The target was a flavodoxin-like domain-containing protein from Lentilactobacillus; the sequence used may be a single domain of it.

Target sequence: MTDKTDVLVVYFSMTGNTKRAAEEIALKVKGDIVRLTPKVPYPDDYSKLSEVAKQQLDQHQLPELANDHIDLSPYNVVFIGYPAWWAQPSMLLHTFFKQEHFDGQEVIPFMTSVSSKVEESLPVVEKLLQGDVELLDGITANSNDQIDSFLKEEGLIR

Starting binder, a nanobody: QVQLQESGGGLVQPGGSLRLSCAASGRKFGNLPMGWFRQAPGKGREFVASISGLLGEIDYTDSVKGRFTISRDNAKNTMYLQMNNLKPEDTATYYCARGKKYALLTAESEYDHWGQGTQVTVSS

Predicted starting complex, target first:
Amino acid sequence: MTDKTDVLVVYFSMTGNTKRAAEEIALKVKGDIVRLTPKVPYPDDYSKLSEVAKQQLDQHQLPELANDHIDLSPYNVVFIGYPAWWAQPSMLLHTFFKQEHFDGQEVIPFMTSVSSKVEESLPVVEKLLQGDVELLDGITANSNDQIDSFLKEEGLIR
Amino acid sequence: QVQLQESGGGLVQPGGSLRLSCAASGRKFGNLPMGWFRQAPGKGREFVASISGLLGEIDYTDSVKGRFTISRDNAKNTMYLQMNNLKPEDTATYYCARGKKYALLTAESEYDHWGQGTQVTVSS
């Protein structure tokens, strides 16, 4: 069918949970995969990480990406993955949404969290998406079973 | 939001052919499935055909298999329904629609963007 991949998986991950989910999705949908990397790394210490992330959120600070331009034009479907920080995407994702051009893509968010579901983050994601882009249902991607169930029900795999 | 407009309907004799088009505006189709439904006078809207944008799958209702061919041209943002060997029972208003999920689905409720319809009349 689509030997050239039409699907991109973009993600940010600190502890590896979102990375694992992103890799499973990319494997299943035969998509390309890109990790978002902040120019200034977040601290490894949880307390310091939490403080920096909360400050960014409260002050609407857009941390810079270390990634160069990510060309979305070859892709029709973009999965966008993030850990749940205060039930929403980290401000690094806000930078990504602002910097990159969406033109006709369908976006499927996925989120890893001990307590939150992806639906809690959708209002923020919807607000960040501008122009010719469509936000689809997302994945609370804590397990391979949740990922597989979503991909089958959505019709992205057989 | 995508807006859909059908064209190509008309009056045709039994055994004849028509080609319906569904043009999208305001937004591209994307990879979501597109479908054709039809509604005869006094009846509900019924599934005719669907085509996947992503997986390349096609489905038809039994009564049109072998006579109708669905296709899509994403570069032109247009879907087509080639209707051959038309019968009086094919007389209906034909609607194009876009699905909510990537799976091929036959239920009307699984489609969330609809055209205004085009009339096909097969004279007996």

Nothing here was tested at the bench: the structures and the effects on binding all came from a model's predictions.

The first mutant carried p.Arg27Tyr, in CDR1 of the binder (residues are numbered sequentially along each chain). The mutation was predicted to compromise affinity for the target, and the starting design remained the best design so far. Neither Arg27 before nor Tyr27 after could be placed against the target with any confidence, so the contacts did not explain the loss. What changed for certain was chemical: a positively charged side chain gave way to a neutral aromatic one.

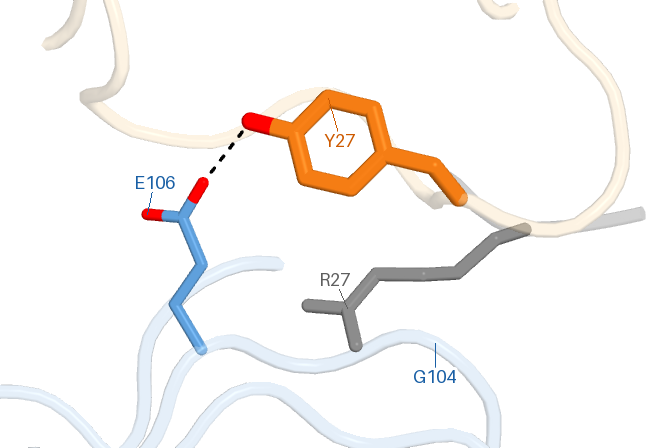
Close-up of p.Arg27Tyr with target residues Gly104 and Glu106, the old side chain in gray, the new one in orange and the target in blue, and the old binder laid onto the new pose. Dashes in these pictures mark polar contacts in a single prediction; some don't hold up in repeat predictions, and the text doesn't count them.

The second mutant, p.Phe29Met/p.Asn31Thr, changed two more CDR1 residues of the starting design. For complex formation with the target, the predicted consequence was a large gain, and both mutations were carried forward. Before them, neither position had a trustworthy placement. Afterwards Met29 made only marginal contact with the target's Glu106, while Thr31 rested against Asn76 and hydrogen-bonded to Glu106 through both its backbone and its side chain. Threonine pairs a hydroxyl with a small methyl group, which probably suited this polar spot, although the two mutations were not separated.

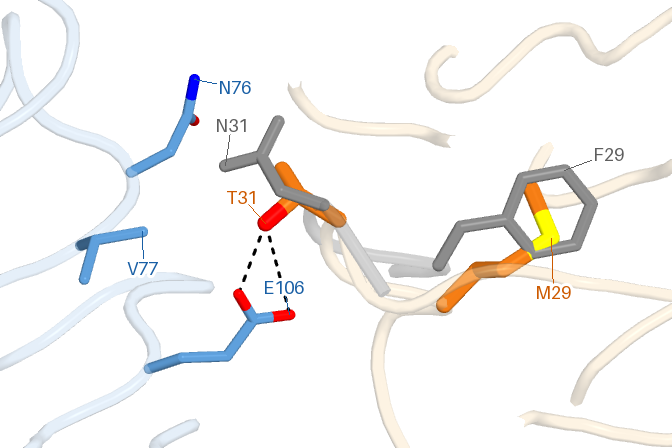
Close-up of p.Phe29Met/p.Asn31Thr beside target residues Asn76, Val77 and Glu106.

Next came p.Gly30Ile, between the two positions just changed. Taken on its own, it appeared in the model to disfavor binding strongly, and it was dropped. Gly30 had sat close to the target's Gly104 and Glu106 with only slight contact. With Ile30 the model no longer settled on a reliable placement. A likely reason is size: glycine has no side chain, and a branched, bulky one may not have fitted so near the target.

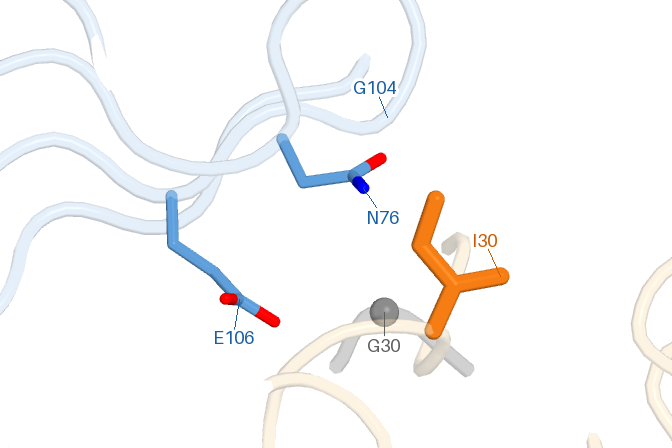
Close-up of p.Gly30Ile near target residues Asn76, Gly104 and Glu106, with the variant laid onto the earlier design's pose.

The following mutant, p.Leu54Arg/p.Leu105Ala, paired a CDR2 mutation with one in CDR3. Together they were predicted to boost affinity for the target, and both were kept. Leu54 had packed against the target's Val77; Arg54 formed a salt bridge with Asp6 instead. Position 105 had no lasting contact with the target before or after. Lys28 of the binder lost its packing on Gly104 and its backbone hydrogen bond to Asp132. The new pairing of opposite charges plausibly outweighed that, but the share owed to Ala105 could not be told.

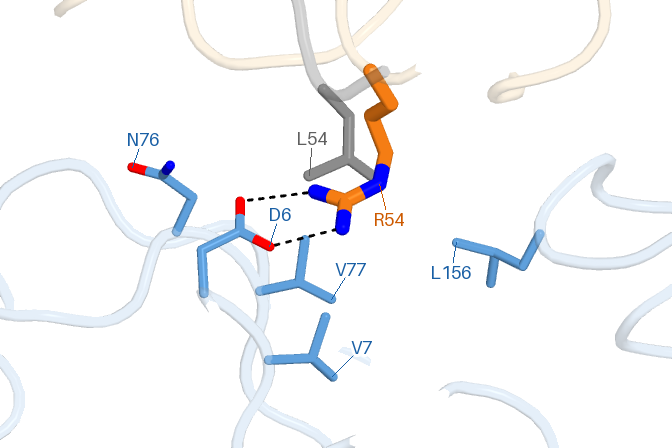
Close-up of p.Leu54Arg and target residues Asp6, Val7, Asn76, Val77 and Leu156.

The mutation p.Pro33Ala, at the end of CDR1, was then tried alone. For complex formation with the target, its predicted consequence was a gain, and Ala33 joined the best design so far. The residue itself had no lasting contact with the target in either form. The differences lay elsewhere: the Arg27 side chain now hydrogen-bonded to the backbone of Gly131, Leu32 packed on Leu136, and Leu55 packed on Gly155. Replacing the rigid proline may have let the loop settle differently, an indirect effect at most.

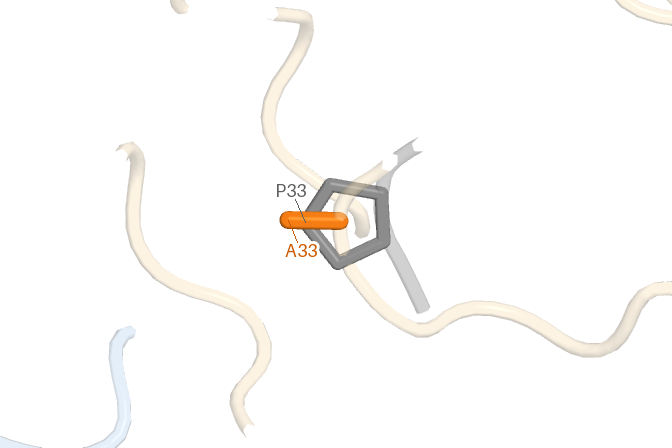
Close-up of p.Pro33Ala, where no target residue is close enough to be drawn.

The mutant p.Arg54Gly/p.Leu55Phe altered two neighbors in CDR2. Taken together, the mutations appeared to disfavor binding by a large predicted margin, so Arg54 and Leu55 stayed. Arg54 had held a salt bridge with Asp6 and packed on Val77, whereas Gly54 only grazed Met1 of the target. Phe55 kept the packing on Ile157 and Arg158, added Met1 and Leu156, and lost Gly155. The side-chain hydrogen bond from Arg27 to Gly131 also vanished. Since Phe55 still packed well, the missing charge at position 54 was the likelier problem, though the pair left this unproven.

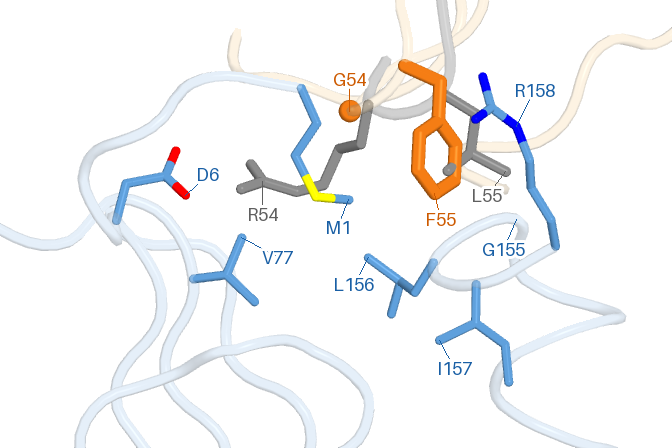
Close-up of p.Arg54Gly/p.Leu55Phe with target residues Met1, Asp6, Val77, Gly155, Leu156, Ile157 and Arg158.

The mutant p.Leu32Met/p.Leu55Gly touched CDR1 and CDR2. It was predicted to compromise affinity for the target severely, and neither mutation was retained. Met32 still packed on Leu136 and now on Glu106, but the backbone hydrogen bond to Glu106 was gone. Leu55 had covered Gly155, Ile157 and Arg158; Gly55 held nothing steadily. Lys28 gained a salt bridge with Asp103, packing on Gly104 and a backbone hydrogen bond to Asp132, while Arg27 lost its bond to Gly131 and Arg54 its packing on Val77. The absence of any side chain at position 55 probably mattered, but the mutant did not isolate it.

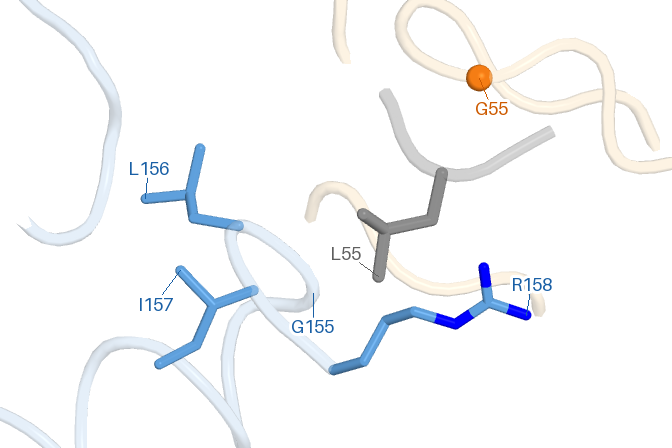
Close-up of p.Leu55Gly facing target residues Gly155, Leu156, Ile157 and Arg158.

Two CDR1 residues changed in p.Arg27Lys/p.Leu32Phe. For complex formation with the target, the predicted consequence was no real difference, and the best design so far was left as it was. Arg27 had made a side-chain hydrogen bond to the backbone of Gly131 and a salt bridge with Asp132. Lys27 packed on Asp132, hydrogen-bonded to the backbone of Val133 and paired with Glu134. Phe32 kept Leu136 and added Glu106 and Glu134, without the old backbone bond to Glu106, and Tyr102 came away from Val77. Keeping a positive charge at position 27 and a nonpolar side chain at position 32 may explain the near balance.

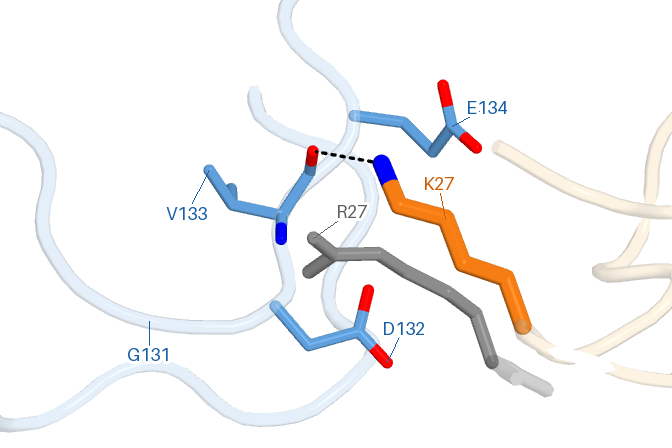
Close-up of p.Arg27Lys with target residues Gly131, Asp132, Val133 and Glu134.

The mutant p.Thr31Asn/p.Arg54Leu restored the original residue at both positions. Taken together, the mutations appeared in the predictions to disfavor binding strongly, and they were set aside. Asn31 kept the backbone hydrogen bond to Glu106 but lost the side-chain one and the packing on Asn76. Leu54 packed on Leu156 and, being uncharged, could no longer pair with Asp6. Arg27 also lost its bond to Gly131, and Leu55 its contact with Gly155. Fewer polar and charged contacts fit the result, without showing which position cost more.

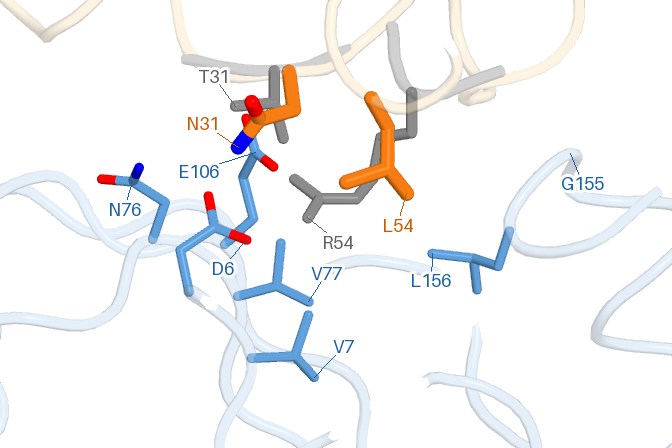
Close-up of p.Thr31Asn/p.Arg54Leu around target residues Asp6, Val7, Asn76, Val77, Glu106, Gly155 and Leu156.

The mutant p.Thr31Lys/p.Ala103Pro joined CDR1 to CDR3. It was predicted to compromise affinity for the target heavily, and the best design so far stood. Thr31 had its contacts with Asn76 and Glu106, and Ala103 a backbone-to-backbone hydrogen bond with Glu154. With both mutations the model lost its confident placement, so no new contacts could be read. Proline's restricted backbone was a poor candidate for a position held by a backbone bond, but Lys31 may have been equally to blame.

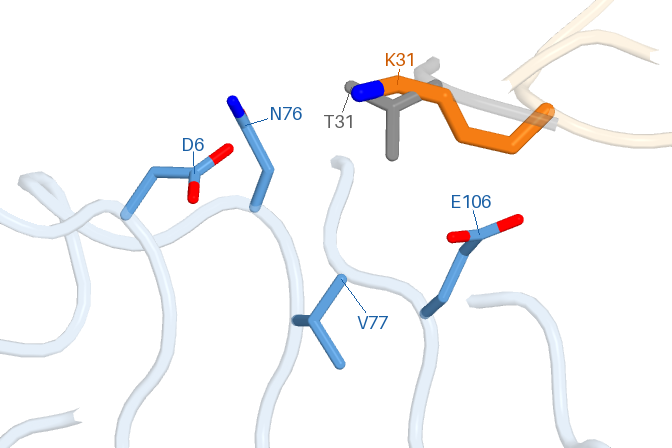
Close-up of p.Thr31Lys near target residues Asp6, Asn76, Val77 and Glu106.

In CDR3, p.Tyr102Lys was tested alone. For complex formation with the target, its predicted consequence was a large loss, and Tyr102 was kept. That tyrosine had packed on Val77, Glu106, Leu136, Glu154, Gly155 and Leu156, with a side-chain hydrogen bond to Glu106 and a backbone-to-backbone one with Glu154. With Lys102 no dependable pose remained. Lysine has no aromatic ring to cover such a broad, partly nonpolar surface, and its positive charge evidently did not compensate in the model, despite two glutamates nearby.

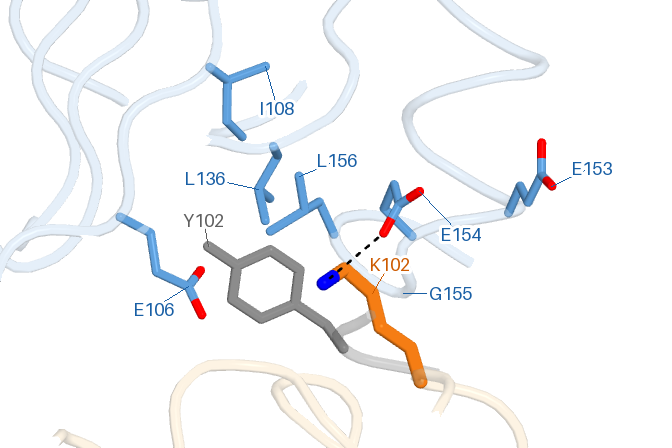
Close-up of p.Tyr102Lys with target residues Glu106, Ile108, Leu136, Glu153, Glu154, Gly155 and Leu156.

The next mutant was p.Thr31Ser/p.Tyr102Trp. Taken together, these mutations appeared to disfavor binding, again by a large predicted margin, and were discarded. Ser31 retained the backbone bond to Glu106 but lost the side-chain bond and the packing on Asn76. Trp102 kept both of tyrosine's hydrogen bonds and most of its packing, trading Glu106 for Ile108 as a packing partner. Arg54 moved its packing from Val77 to Leu156. Serine lacks threonine's methyl group, which might account for the lost packing, but the contacts did not fully explain so large a drop.

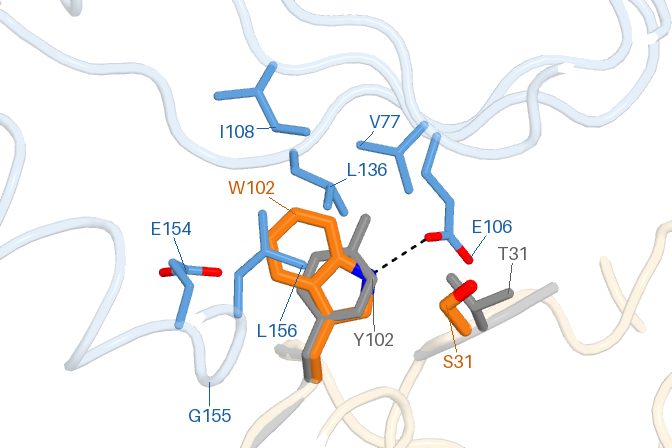
Close-up of p.Thr31Ser/p.Tyr102Trp among target residues Val77, Glu106, Ile108, Leu136, Glu154, Gly155 and Leu156.

The mutant p.Arg27His/p.Tyr102Leu again spanned CDR1 and CDR3. It was predicted to compromise affinity for the target greatly, and neither mutation was adopted. Arg27's bond to Gly131 and salt bridge with Asp132 were at stake, as was the whole set of Tyr102 contacts. Neither His27 nor Leu102 could be placed with confidence. Histidine is a less dependable positive charge than arginine, and leucine has neither ring nor hydroxyl; either change might have contributed.

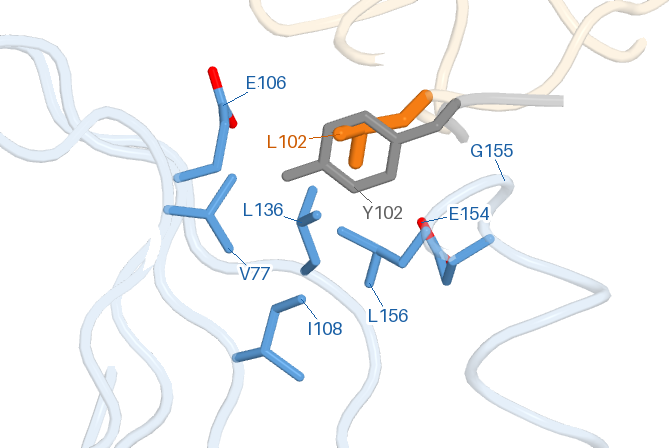
Close-up of p.Tyr102Leu with target residues Val77, Glu106, Ile108, Leu136, Glu154, Gly155 and Leu156.

Then p.Arg98Met was tried alone, at the start of CDR3. For complex formation with the target, its predicted consequence was a loss, and Arg98 stayed. The arginine had formed a salt bridge with Glu134; Met98 held no steady contact. The binder's own Asp112 now lay close to Glu134, like charge near like charge. Arg27 lost its bond to Gly131, and Arg54 shifted its packing from Val77 to Leu156. The loss of a positive charge facing Glu134 was the simplest explanation.

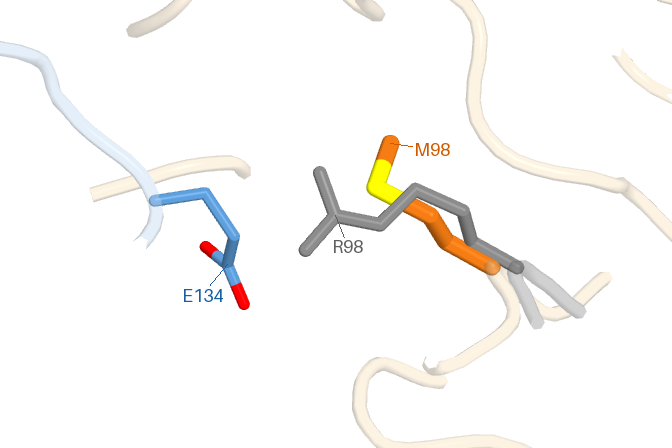
Close-up of p.Arg98Met and target residue Glu134.

The same mutation returned with a partner in p.Arg98Met/p.Tyr102Trp. Taken together, the two appeared in the model to disfavor binding strongly, and the best design so far was unchanged. The salt bridge with Glu134 and the many contacts of Tyr102 gave way to a pose too uncertain to interpret. Since p.Arg98Met alone had brought a smaller predicted loss and a readable pose, the bulkier tryptophan probably added to the harm.

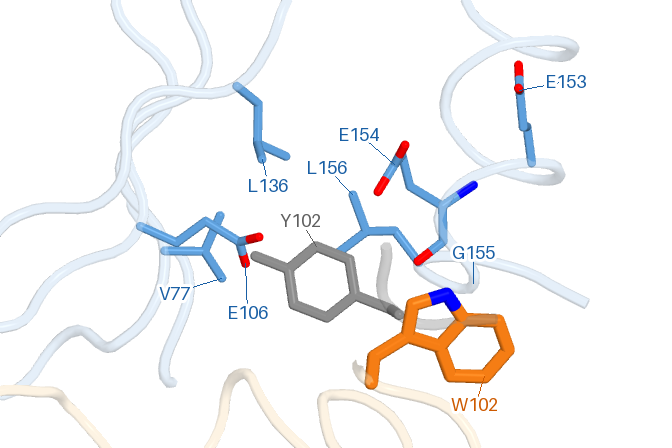
Close-up of p.Tyr102Trp with target residues Val77, Glu106, Leu136, Glu153, Glu154, Gly155 and Leu156.

The mutant p.Leu55Pro/p.Tyr102Leu combined CDR2 with CDR3. It was predicted to compromise affinity for the target, though less drastically than many others, and it was not kept. Pro55 had no steady contact where Leu55 had covered Gly155, Ile157 and Arg158. Leu102 still packed on Glu106, Leu136 and Leu156 and kept a backbone hydrogen bond to Glu154, but the side-chain bond to Glu106 was gone. Lys28 regained contacts with Asp103, Gly104 and Asp132, while Arg27 lost Gly131. Leucine's lack of a hydroxyl accounts for the missing bond, not necessarily for the whole loss.

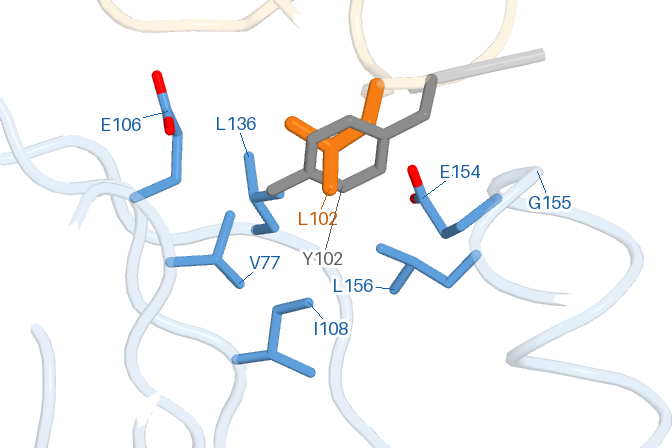
Close-up of p.Tyr102Leu in the p.Leu55Pro/p.Tyr102Leu mutant, with target residues Val77, Glu106, Ile108, Leu136, Glu154, Gly155 and Leu156.

Two positive charges were introduced by p.Gly30Arg/p.Leu55Lys. For complex formation with the target, the predicted consequence was a large loss, and both were rejected. Gly30 had only brushed Glu106, and Leu55 had packed on Gly155, Ile157 and Arg158. Neither replacement could be placed reliably. A lysine near the target's Arg158 would bring like charges together, and a long side chain at position 30 may have been too large; the two effects were not separated.

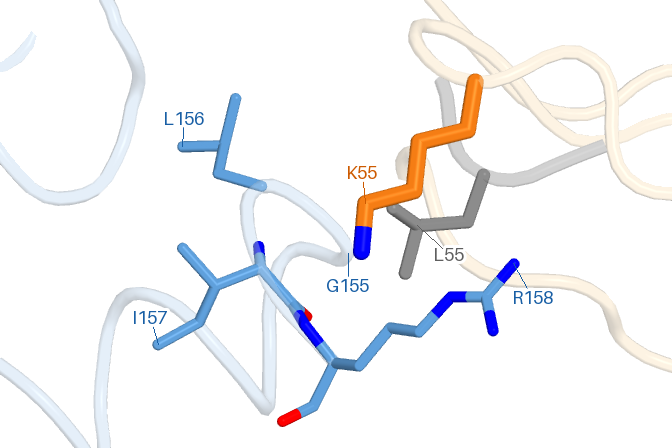
Close-up of p.Leu55Lys near target residues Gly155, Leu156, Ile157 and Arg158.

The mutant p.Thr31Tyr/p.Arg54Asn followed. Taken together, its mutations appeared to disfavor binding by a wide predicted margin, and they were not carried forward. Tyr31 hydrogen-bonded to Asp6 and Asn76, packed on both, and kept its backbone bond to Glu106, but not the side-chain one. Asn54 replaced the salt bridge with a side-chain hydrogen bond to the backbone of Gly155, and Leu55 lost its packing there. New hydrogen bonds did not rescue the design; the neutral asparagine's inability to pair with Asp6 may be part of the reason.

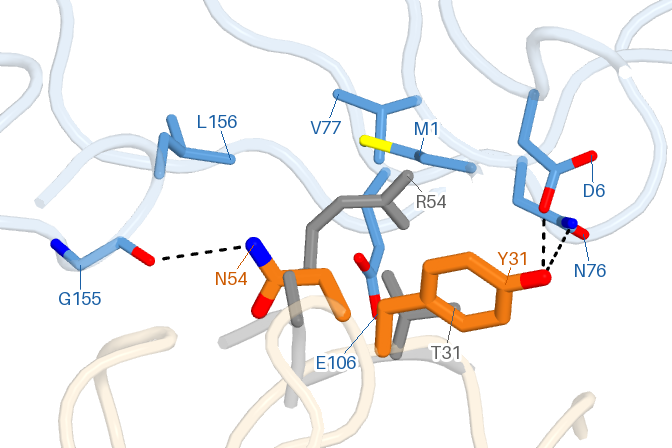
Close-up of p.Thr31Tyr/p.Arg54Asn with target residues Met1, Asp6, Asn76, Val77, Glu106, Gly155 and Leu156.

The overall best was therefore the design carrying p.Phe29Met, p.Asn31Thr, p.Pro33Ala, p.Leu54Arg and p.Leu105Ala, predicted to bind far better than the start and with a confidently modelled interface.

Final binder sequence: QVQLQESGGGLVQPGGSLRLSCAASGRKMGTLAMGWFRQAPGKGREFVASISGRLGEIDYTDSVKGRFTISRDNAKNTMYLQMNNLKPEDTATYYCARGKKYALATAESEYDHWGQGTQVTVSS

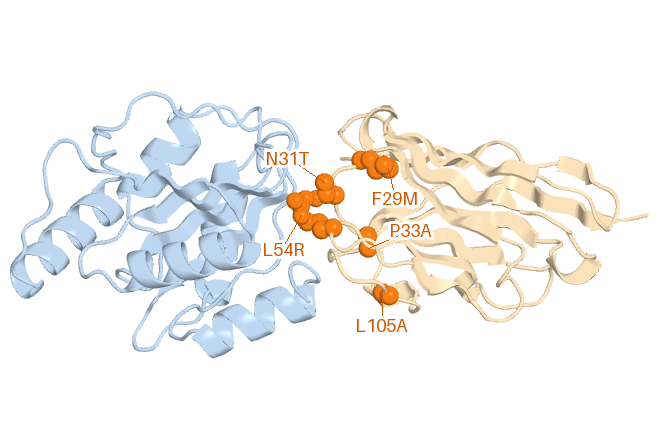
The whole final complex, with the target in pale blue, the binder in pale orange and the side chains that differ from the start as orange spheres.

The predictions favored a binder that met this target's acidic residues with positive charge and its nonpolar patches with well-fitted packing. Arg98 opposite Glu134 had the clearest support, because its loss was tested alone. Arg54 opposite Asp6 looked equally useful, yet every change there came with a partner. At position 27 a basic side chain was favored: lysine was tolerated alongside Phe32, while tyrosine was worse even in the starting design.

Tyr102 was the broadest contact, and lysine there was clearly disfavored. Leucine and tryptophan also accompanied losses, always in company, so tyrosine's combination of ring, hydroxyl and size remained the safest choice. Leu55 called for a nonpolar side chain that reached Gly155, Ile157 and Arg158; glycine, proline and lysine were poor prospects, and phenylalanine was never judged alone. Position 32 favored a nonpolar residue against Leu136.

At position 31, threonine was favored over asparagine, serine, lysine and tyrosine, though none of these was isolated from a second mutation. Gly30 was best left small, and Ala103 best left free to keep its backbone bond with Glu154. Lys101, which packed on Glu154, was never varied. Finally, p.Pro33Ala showed that a residue without target contacts can still matter in the model, so loop positions behind the interface deserve attention too.